Interviewer: The target is the Bypass-of-forespore C N-terminal domain-containing protein from Bacillaceae.

Its sequence is: MNWTIAVVFMICFMTSSAYMLKETEGQKLAMTVQNGPHQVRVTLLETDGNGQLRKTVYDEVIWAMEDFWAKYKNYQLVDMSKEEVIFEKRK

The starting nanobody, numbered sequentially along the chain, is: QVQLVESGGGLVQSGDSLRLSCTASGRTLSSFDVGWYRQAPGKRRELVADIFTSGYTYYADSVKGRFTISRDNTKDTVYLQMNSLKPEDTAVYYCNAQSPNGRDNYWGKGTQVTVSS

Predicted structure:
């Protein structure tokens, strides 16, 4: 009984903890989205092939946190709040 | 309304340093993402450095290691320390303040930086 249940809880806990490195602001955003679709400002920080810095800023409505994170899976999360999410693209 | 005032520009020689300041009148900058942009004659305005409300900073590759953006919330001022200046850094430098919710976006008038060889 205890080993199998403990392993499942440990795995779930470990993945949740890693995912919640930005825990305080991420928890606030997730709770906000649970109460209905929520608009954030997304900032993308990229360096193009010529070395020029690009900053792209747009509004996005988050319907579900899982879909939002999946959309930006190729970006690194830099910072976040309930109002703004900042991503940097890896080369 | 917020008015941004840049200061610290001037004429210097290659290798010199300058420190630009951006100050807001009537409101604090602590709730804004603040960026420095520059525009040389005949070129597009380009982002040089950003400092976000969280304190995270981001730099163009051409200035990394030479320029440092910083924020002093006790003085409501954002600085751009520019070291090892090159003639290629010659431009008008603009301060931009943008709220994270996107409702407020302000530009300064700019300050000229000229670097002679």

Designer: Every structure here, and every gain, loss or neutral effect, is a computational estimate rather than a measurement.

Interviewer: Where does the binder mutant with D50N, F52L, Y56G and G102N land relative to its parent, the starting design?

Designer: Below it, by prediction. In the parent, Asp50 forms a salt bridge with target Lys55, Phe52 rests on target Thr43, Leu45 and Ile86, and Tyr56 meets target Val78 and hydrogen-bonds to Glu88. Binder Gly102 only grazes target Arg41. Losing the charge and the rings may matter, but the mutant has no reliable pose to inspect.

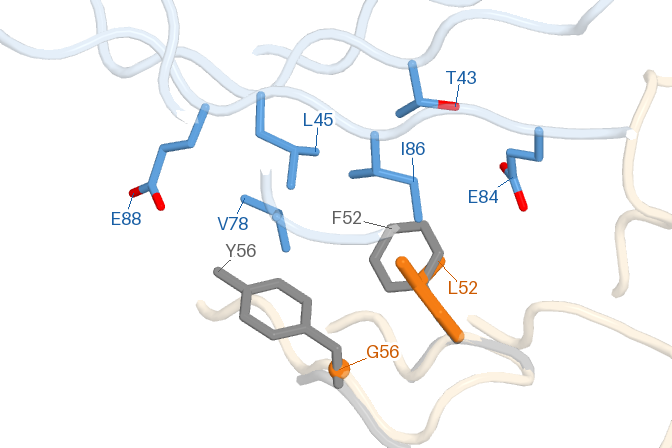
F52L and Y56G, overlaid on the parent's pose near target Thr43, Leu45, Val78, Ile86 and Glu88, with old side chains gray, new ones orange and target residues blue. Dashes in these pictures mark polar contacts in a single prediction; some don't hold up in repeat predictions, and the text doesn't count them.

Interviewer: Can you tell me whether P100F damages the interface?

Designer: Yes, predicted binding suffers. Pro100, in the binder's CDR3 loop, lies against target Glu84. Where the larger phenylalanine would sit is uncertain, so the contacts leave the loss unexplained.

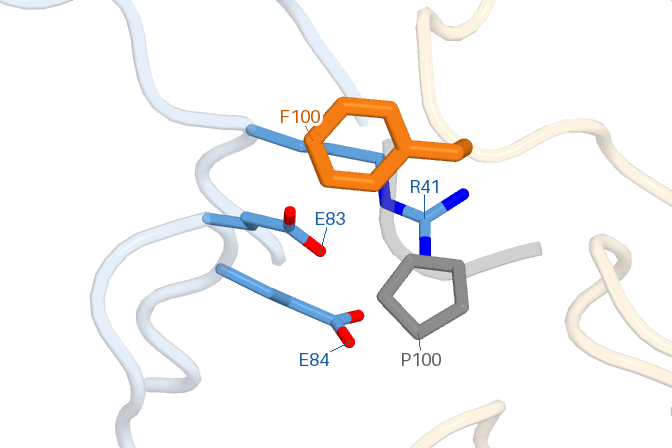
P100F beside target Arg41, Glu83 and Glu84.

Interviewer: Hypothetically, would F52L, T53R, Y58D and Q98L make binding worse or better?

Designer: Worse, as modelled, with no dependable placement. Binder Thr53 and Gln98 make little contact, but binder Tyr58 covers target Leu45, Leu53 and Glu88. An aspartate there could put negative charge beside leucines and a glutamate, though the other replacements may share the blame.

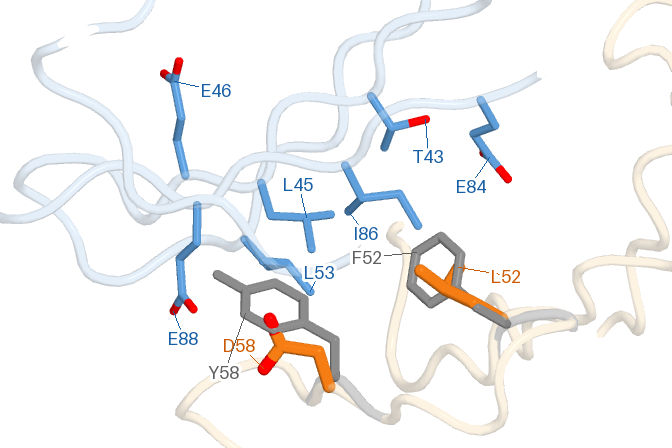
Y58D and F52L, overlaid on the parent's pose near target Thr43, Leu45, Leu53, Ile86 and Glu88.

Interviewer: Predict the consequence of S54N for target engagement.

Designer: Weaker engagement is expected. Ser54, in the binder's CDR2, hydrogen-bonds to target Asp79. Asparagine can also donate hydrogen bonds, but this mutant's pose is unresolved and the cause is unclear.

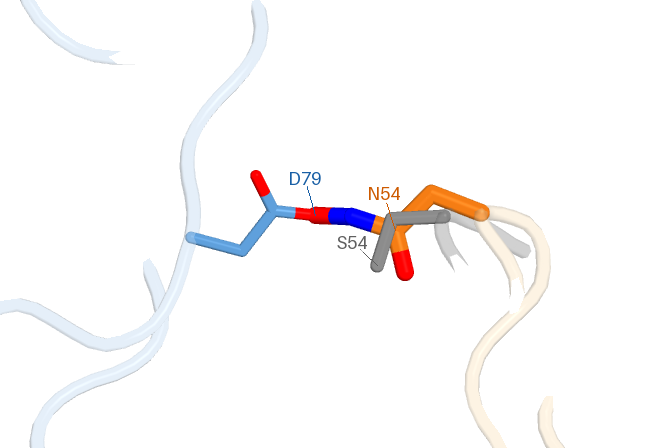
S54N beside target Asp79.

Interviewer: Where does T53R alone land relative to the parent?

Designer: It is predicted to fall below it. Binder Thr53 has no consistent partner, so there is no obvious contact to lose, and the arginine mutant cannot be placed well enough to explain the drop.

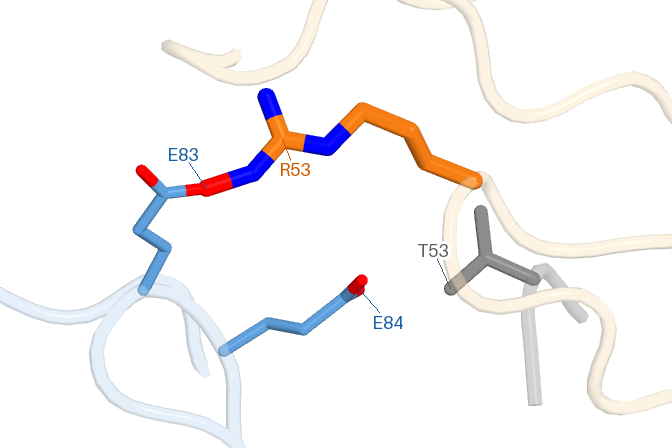
T53R near target Glu83 and Glu84.

Interviewer: Do F52I, Y56W, Y58N and P100I damage the interface?

Designer: Yes, binding is expected to suffer. These alter the CDR2 aromatics lying on the target's strands, along with the proline against target Glu84. The new shapes may fit less well, but no trustworthy pose shows how.

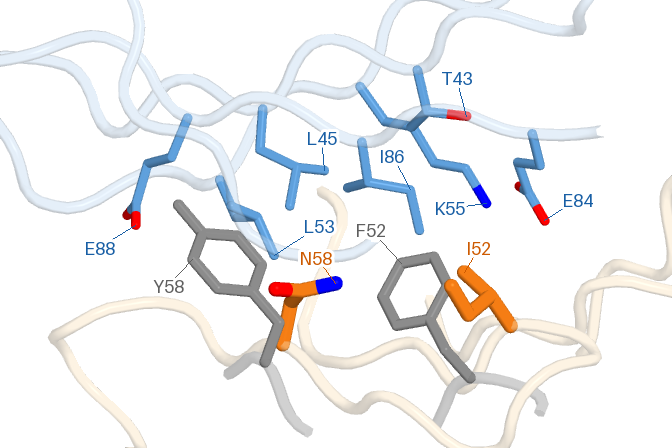
Y58N and F52I near target Thr43, Leu45, Leu53, Ile86 and Glu88.

Interviewer: Would Y58P make this a worse binder or a better one?

Designer: Far better, by prediction. Proline keeps the tyrosine's packing on target Leu45 and Leu53 and gives up Glu88. Binder Tyr56 now also reaches target Leu45, while binder Leu47 leaves target Lys55. The compact, nonpolar ring plausibly suits the leucines, and its restricted backbone may steady CDR2. This mutant becomes the parent.

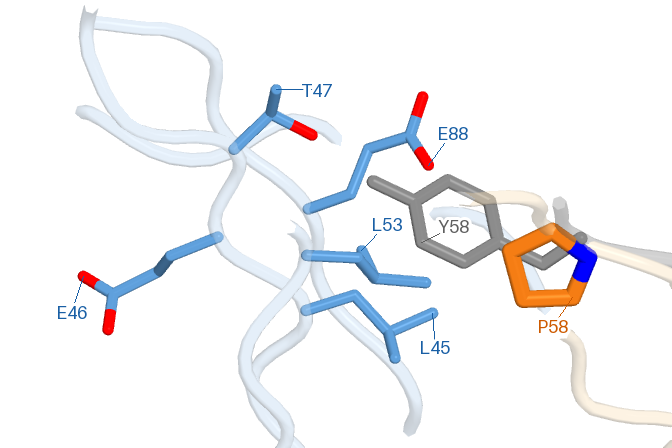
Y58P beside target Leu45, Leu53 and Glu88.

Interviewer: What do you predict for engagement with S54I, P58G, N101V and G102R?

Designer: Much weaker predicted engagement, without a settled pose. Isoleucine cannot supply the serine's side-chain hydrogen bond to target Asp79, and glycine removes the ring on target Leu45 and Leu53. Those seem likelier causes than changing binder Asn101 and Gly102, which only skim the target, but nothing is isolated.

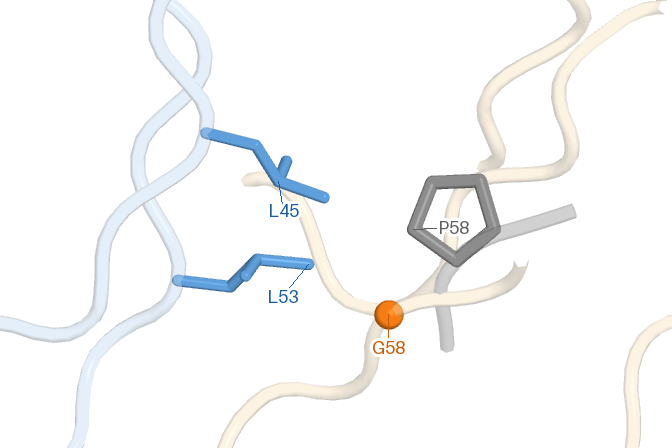
P58G beside target Leu45 and Leu53.

Interviewer: Where does the combination of T53R, S54N, P100F and G102A land?

Designer: Above the parent, in the predictions. Binder Arg53 forms salt bridges with target Glu83 and Glu84, which threonine does not engage, and binder Asn54 keeps the hydrogen bond to target Asp79. Where glycine only grazes target Arg41, binder Ala102 nestles against target Val57, Tyr58 and Asp59, with a backbone hydrogen bond to Asp59. Binder Gln98 gains packing on target Val57, while binder Phe100 leaves target Glu84 and merely brushes Arg41 and Asp59.

T53R, S54N and P100F each lose when made alone on the starting design, so context seems to matter, perhaps through binder Pro58 or Ala102. All four replacements carry forward.

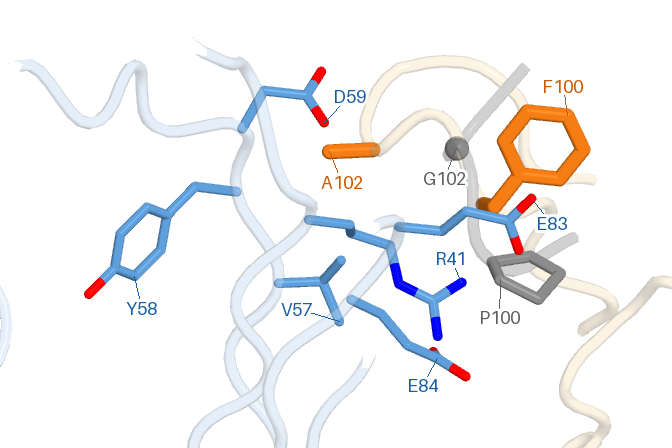
G102A and P100F near target Arg41, Val57, Tyr58, Asp59 and Glu84.

Interviewer: Can you tell me whether F52L with F100L harms the interface?

Designer: No, the pair is predicted to benefit binding. Binder Leu100 settles against target Arg41, Glu83 and Glu84, perhaps fitting their side-chain stems better than a rigid ring does. Binder Leu52 keeps target Ile86 but loses Thr43 and Leu45. Elsewhere, binder Asp33 gains a salt bridge to target Lys55, and binder Ala102 loses its backbone hydrogen bond. Neither replacement can take sole credit, and both join the parent.

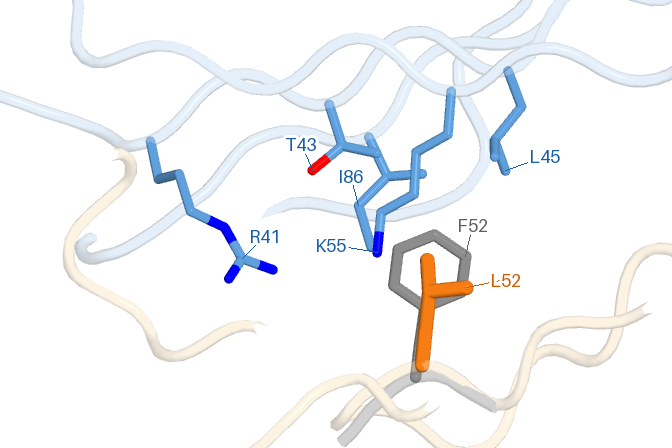
F52L near target Thr43, Leu45, Lys55 and Ile86.

Interviewer: Hypothetically, would N54G, Y56R, Y59L and S99R make binding worse or better?

Designer: Far worse, as computed, and the pose becomes uncertain. The mutant gives up the asparagine bonded to target Asp79 and the tyrosine spanning target Leu45, Val78 and Glu88, either of which could be costly. In the parent, Ser99 has a backbone hydrogen bond to target Arg41, where another arginine might be repelled, while binder Tyr59 hardly reaches target Leu53.

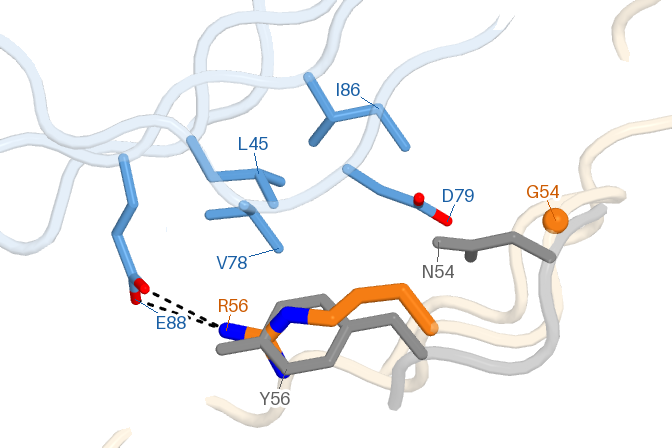
Y56R and N54G near target Leu45, Val78, Asp79 and Glu88.

Interviewer: Predict what R53T, P58H, Q98M and A102G do to engagement.

Designer: It is expected to weaken greatly. This removes the arginine paired with target Glu83 and Glu84, replaces the proline on the target's leucines, and changes the side chains meeting target Val57. With no credible pose, I cannot apportion the loss.

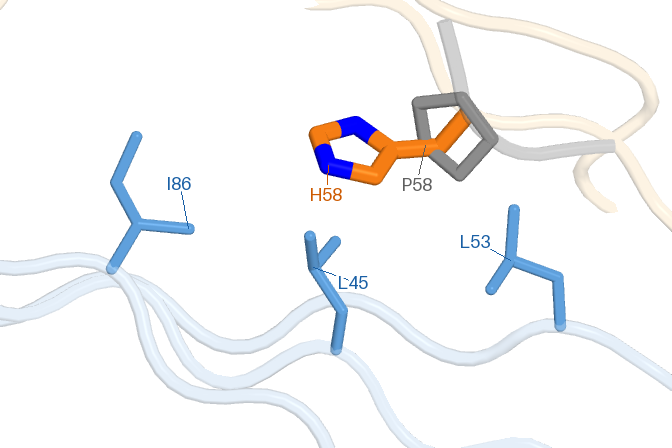
P58H near target Leu45, Leu53 and Ile86.

Interviewer: Where does Y56D with N101K stand against the parent?

Designer: Far below it, by prediction. Binder Tyr56 lays its ring on target Leu45 and Val78 and hydrogen-bonds to Glu88. Aspartate keeps only a glancing contact with Val78, and its charge may be unwelcome near that glutamate. Binder position 101 goes from skimming target Asp59 to having no stable partner, so the lost tyrosine is the likelier cause.

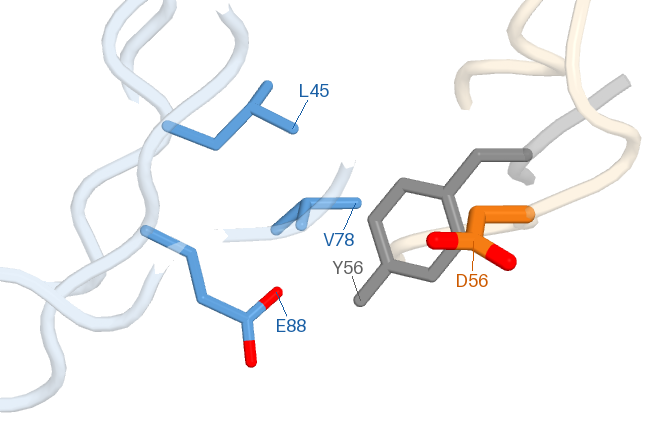
Y56D beside target Leu45, Val78 and Glu88.

Interviewer: Does R53N with L100V damage the interface?

Designer: Yes, modelled binding suffers. The neutral, shorter asparagine loses the salt bridges to target Glu83 and Glu84. Binder Val100 has a backbone hydrogen bond to target Arg41, but lacks leucine's packing on Arg41, Glu83 and Glu84. Both replacements withdraw from the same charged patch, suggesting that reach matters there.

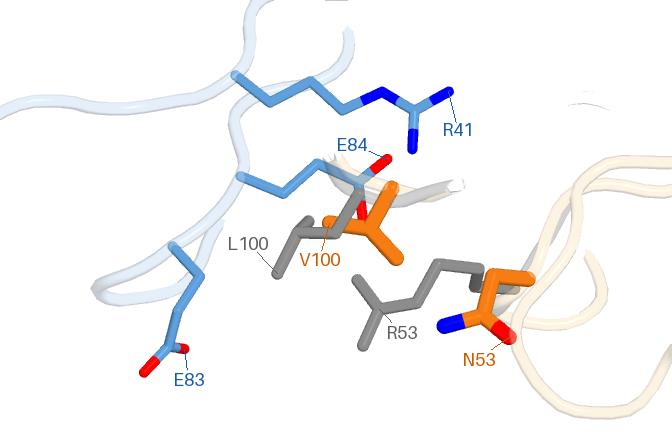
L100V and R53N near target Arg41, Glu83 and Glu84.

Interviewer: Would D50E with L100V bind worse or better?

Designer: Far worse, the prediction says. Valine again trades leucine's packing for a backbone hydrogen bond. Binder Glu50 keeps the salt bridge to target Lys55 and adds packing against it, while binder Gln98 gains a hydrogen bond to that lysine. These contacts do not explain so large a drop, although the longer acid may fit awkwardly.

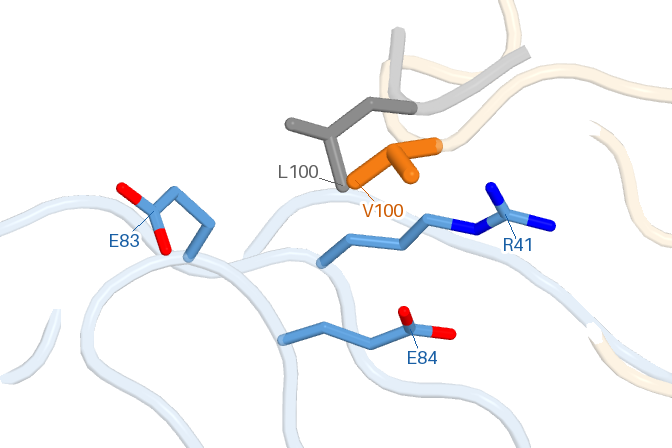
L100V beside target Arg41, Glu83 and Glu84.

Interviewer: What consequence do you predict for R53H with A102Y?

Designer: Weaker engagement is expected. Binder His53 touches and hydrogen-bonds to target Glu84, but this mostly neutral side chain does not reproduce arginine's salt bridges. Binder Tyr102 loses alanine's hold on target Val57 and Tyr58, possibly because it is too bulky, and binder Leu100 slips off target Glu83.

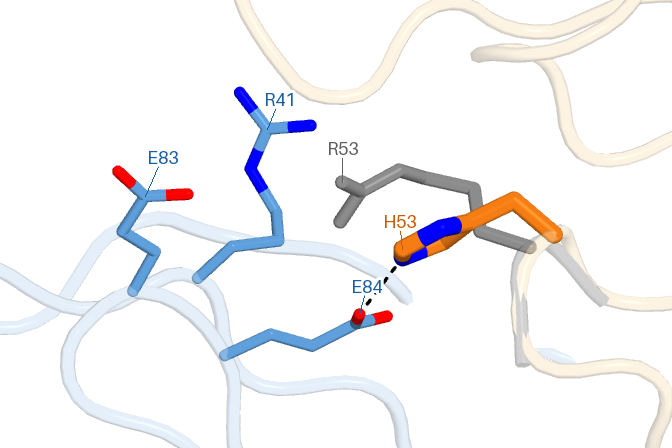
R53H near target Arg41, Glu83 and Glu84.

Interviewer: Where does N54P land relative to the parent?

Designer: Below it, as computed. Proline lies against target Asp79 and Ile86, but cannot donate the hydrogen bond that asparagine gives Asp79. The added packing apparently fails to make up for that bond, or for the constraint on the backbone.

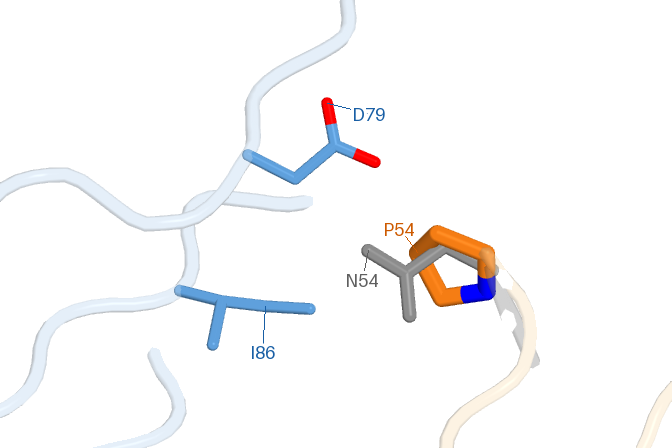
N54P beside target Asp79 and Ile86.

Interviewer: Can you tell me whether P58I with S99T damages the interface?

Designer: Yes, predicted binding suffers badly. Binder Ile58 still covers target Leu45 and Leu53 and adds Glu88, and binder Thr99 retains the backbone hydrogen bond to target Arg41. However, binder Arg53 now sits near that positively charged Arg41. Repulsion or the loss of proline's rigidity may contribute, since lost contacts do not account for the result.

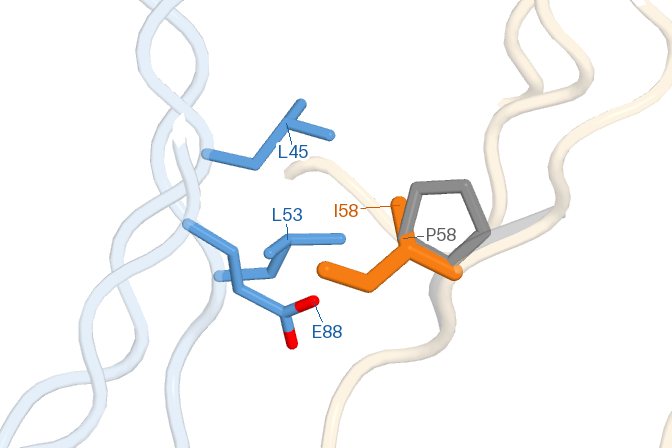
P58I beside target Leu45, Leu53 and Glu88.

Interviewer: Hypothetically, would D33W, R53H, Y56K and A102E make binding worse or better?

Designer: Far worse, by prediction, with no clear binding position. In the parent, Asp33 of CDR1 forms salt bridges with target Arg41 and Lys55, despite lying near Glu84, and tryptophan cannot replace that charge. The mutant also gives up binder Arg53 and Tyr56, and puts an acid where alanine meets target Val57 and Tyr58. Any of these could hurt.

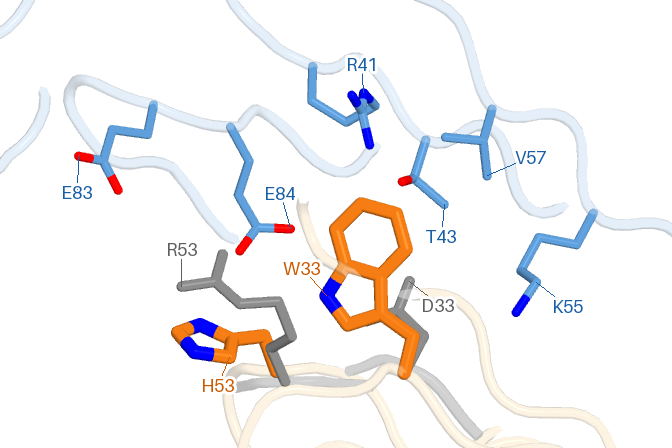
D33W and R53H near target Arg41, Lys55, Glu83 and Glu84.

Interviewer: Which design comes out best overall?

Designer: The one carrying F52L, T53R, S54N, Y58P, P100L and G102A. It is predicted to be far better than the start, and its interface is modelled with confidence.

Its sequence is: QVQLVESGGGLVQSGDSLRLSCTASGRTLSSFDVGWYRQAPGKRRELVADILRNGYTPYADSVKGRFTISRDNTKDTVYLQMNSLKPEDTAVYYCNAQSLNARDNYWGKGTQVTVSS

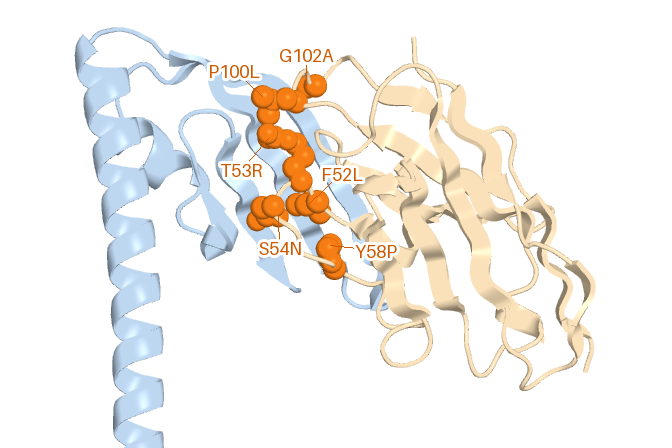
The whole final complex, with the target pale blue, the binder pale orange and side chains that differ from the start as orange spheres.

Interviewer: What does this target want from a binder?

Designer: The predictions favor nonpolar packing across its strands, with matched charges alongside. In the binder's CDR2, that means proline at 58 on target Leu45 and Leu53, the clearest gain from a single replacement, and tyrosine at 56, offering a ring to target Leu45 and Val78 and a hydrogen bond to Glu88. Binder position 54 suits a hydrogen-bond donor facing target Asp79, and leucine at 52 is enough to meet target Ile86.

For charge, they favor binder Asp33 and Asp50 at the basic patch formed by target Arg41 and Lys55, and binder Arg53 facing target Glu83 and Glu84. In CDR3, they favor leucine at 100 against target Arg41 and those glutamates, and a small alanine at 102 against target Val57 and Tyr58. The replacements at 52, 53, 54, 100 and 102 appear in improved mutants only in combination, so they may not transfer singly.

The predictions disfavor proline at binder position 54 and, judging from combined replacements, charge or glycine at 56, exchanging the proline at 58, neutralizing the salt-bridging residues, lengthening Asp50, shortening Leu100 and adding bulk at 102.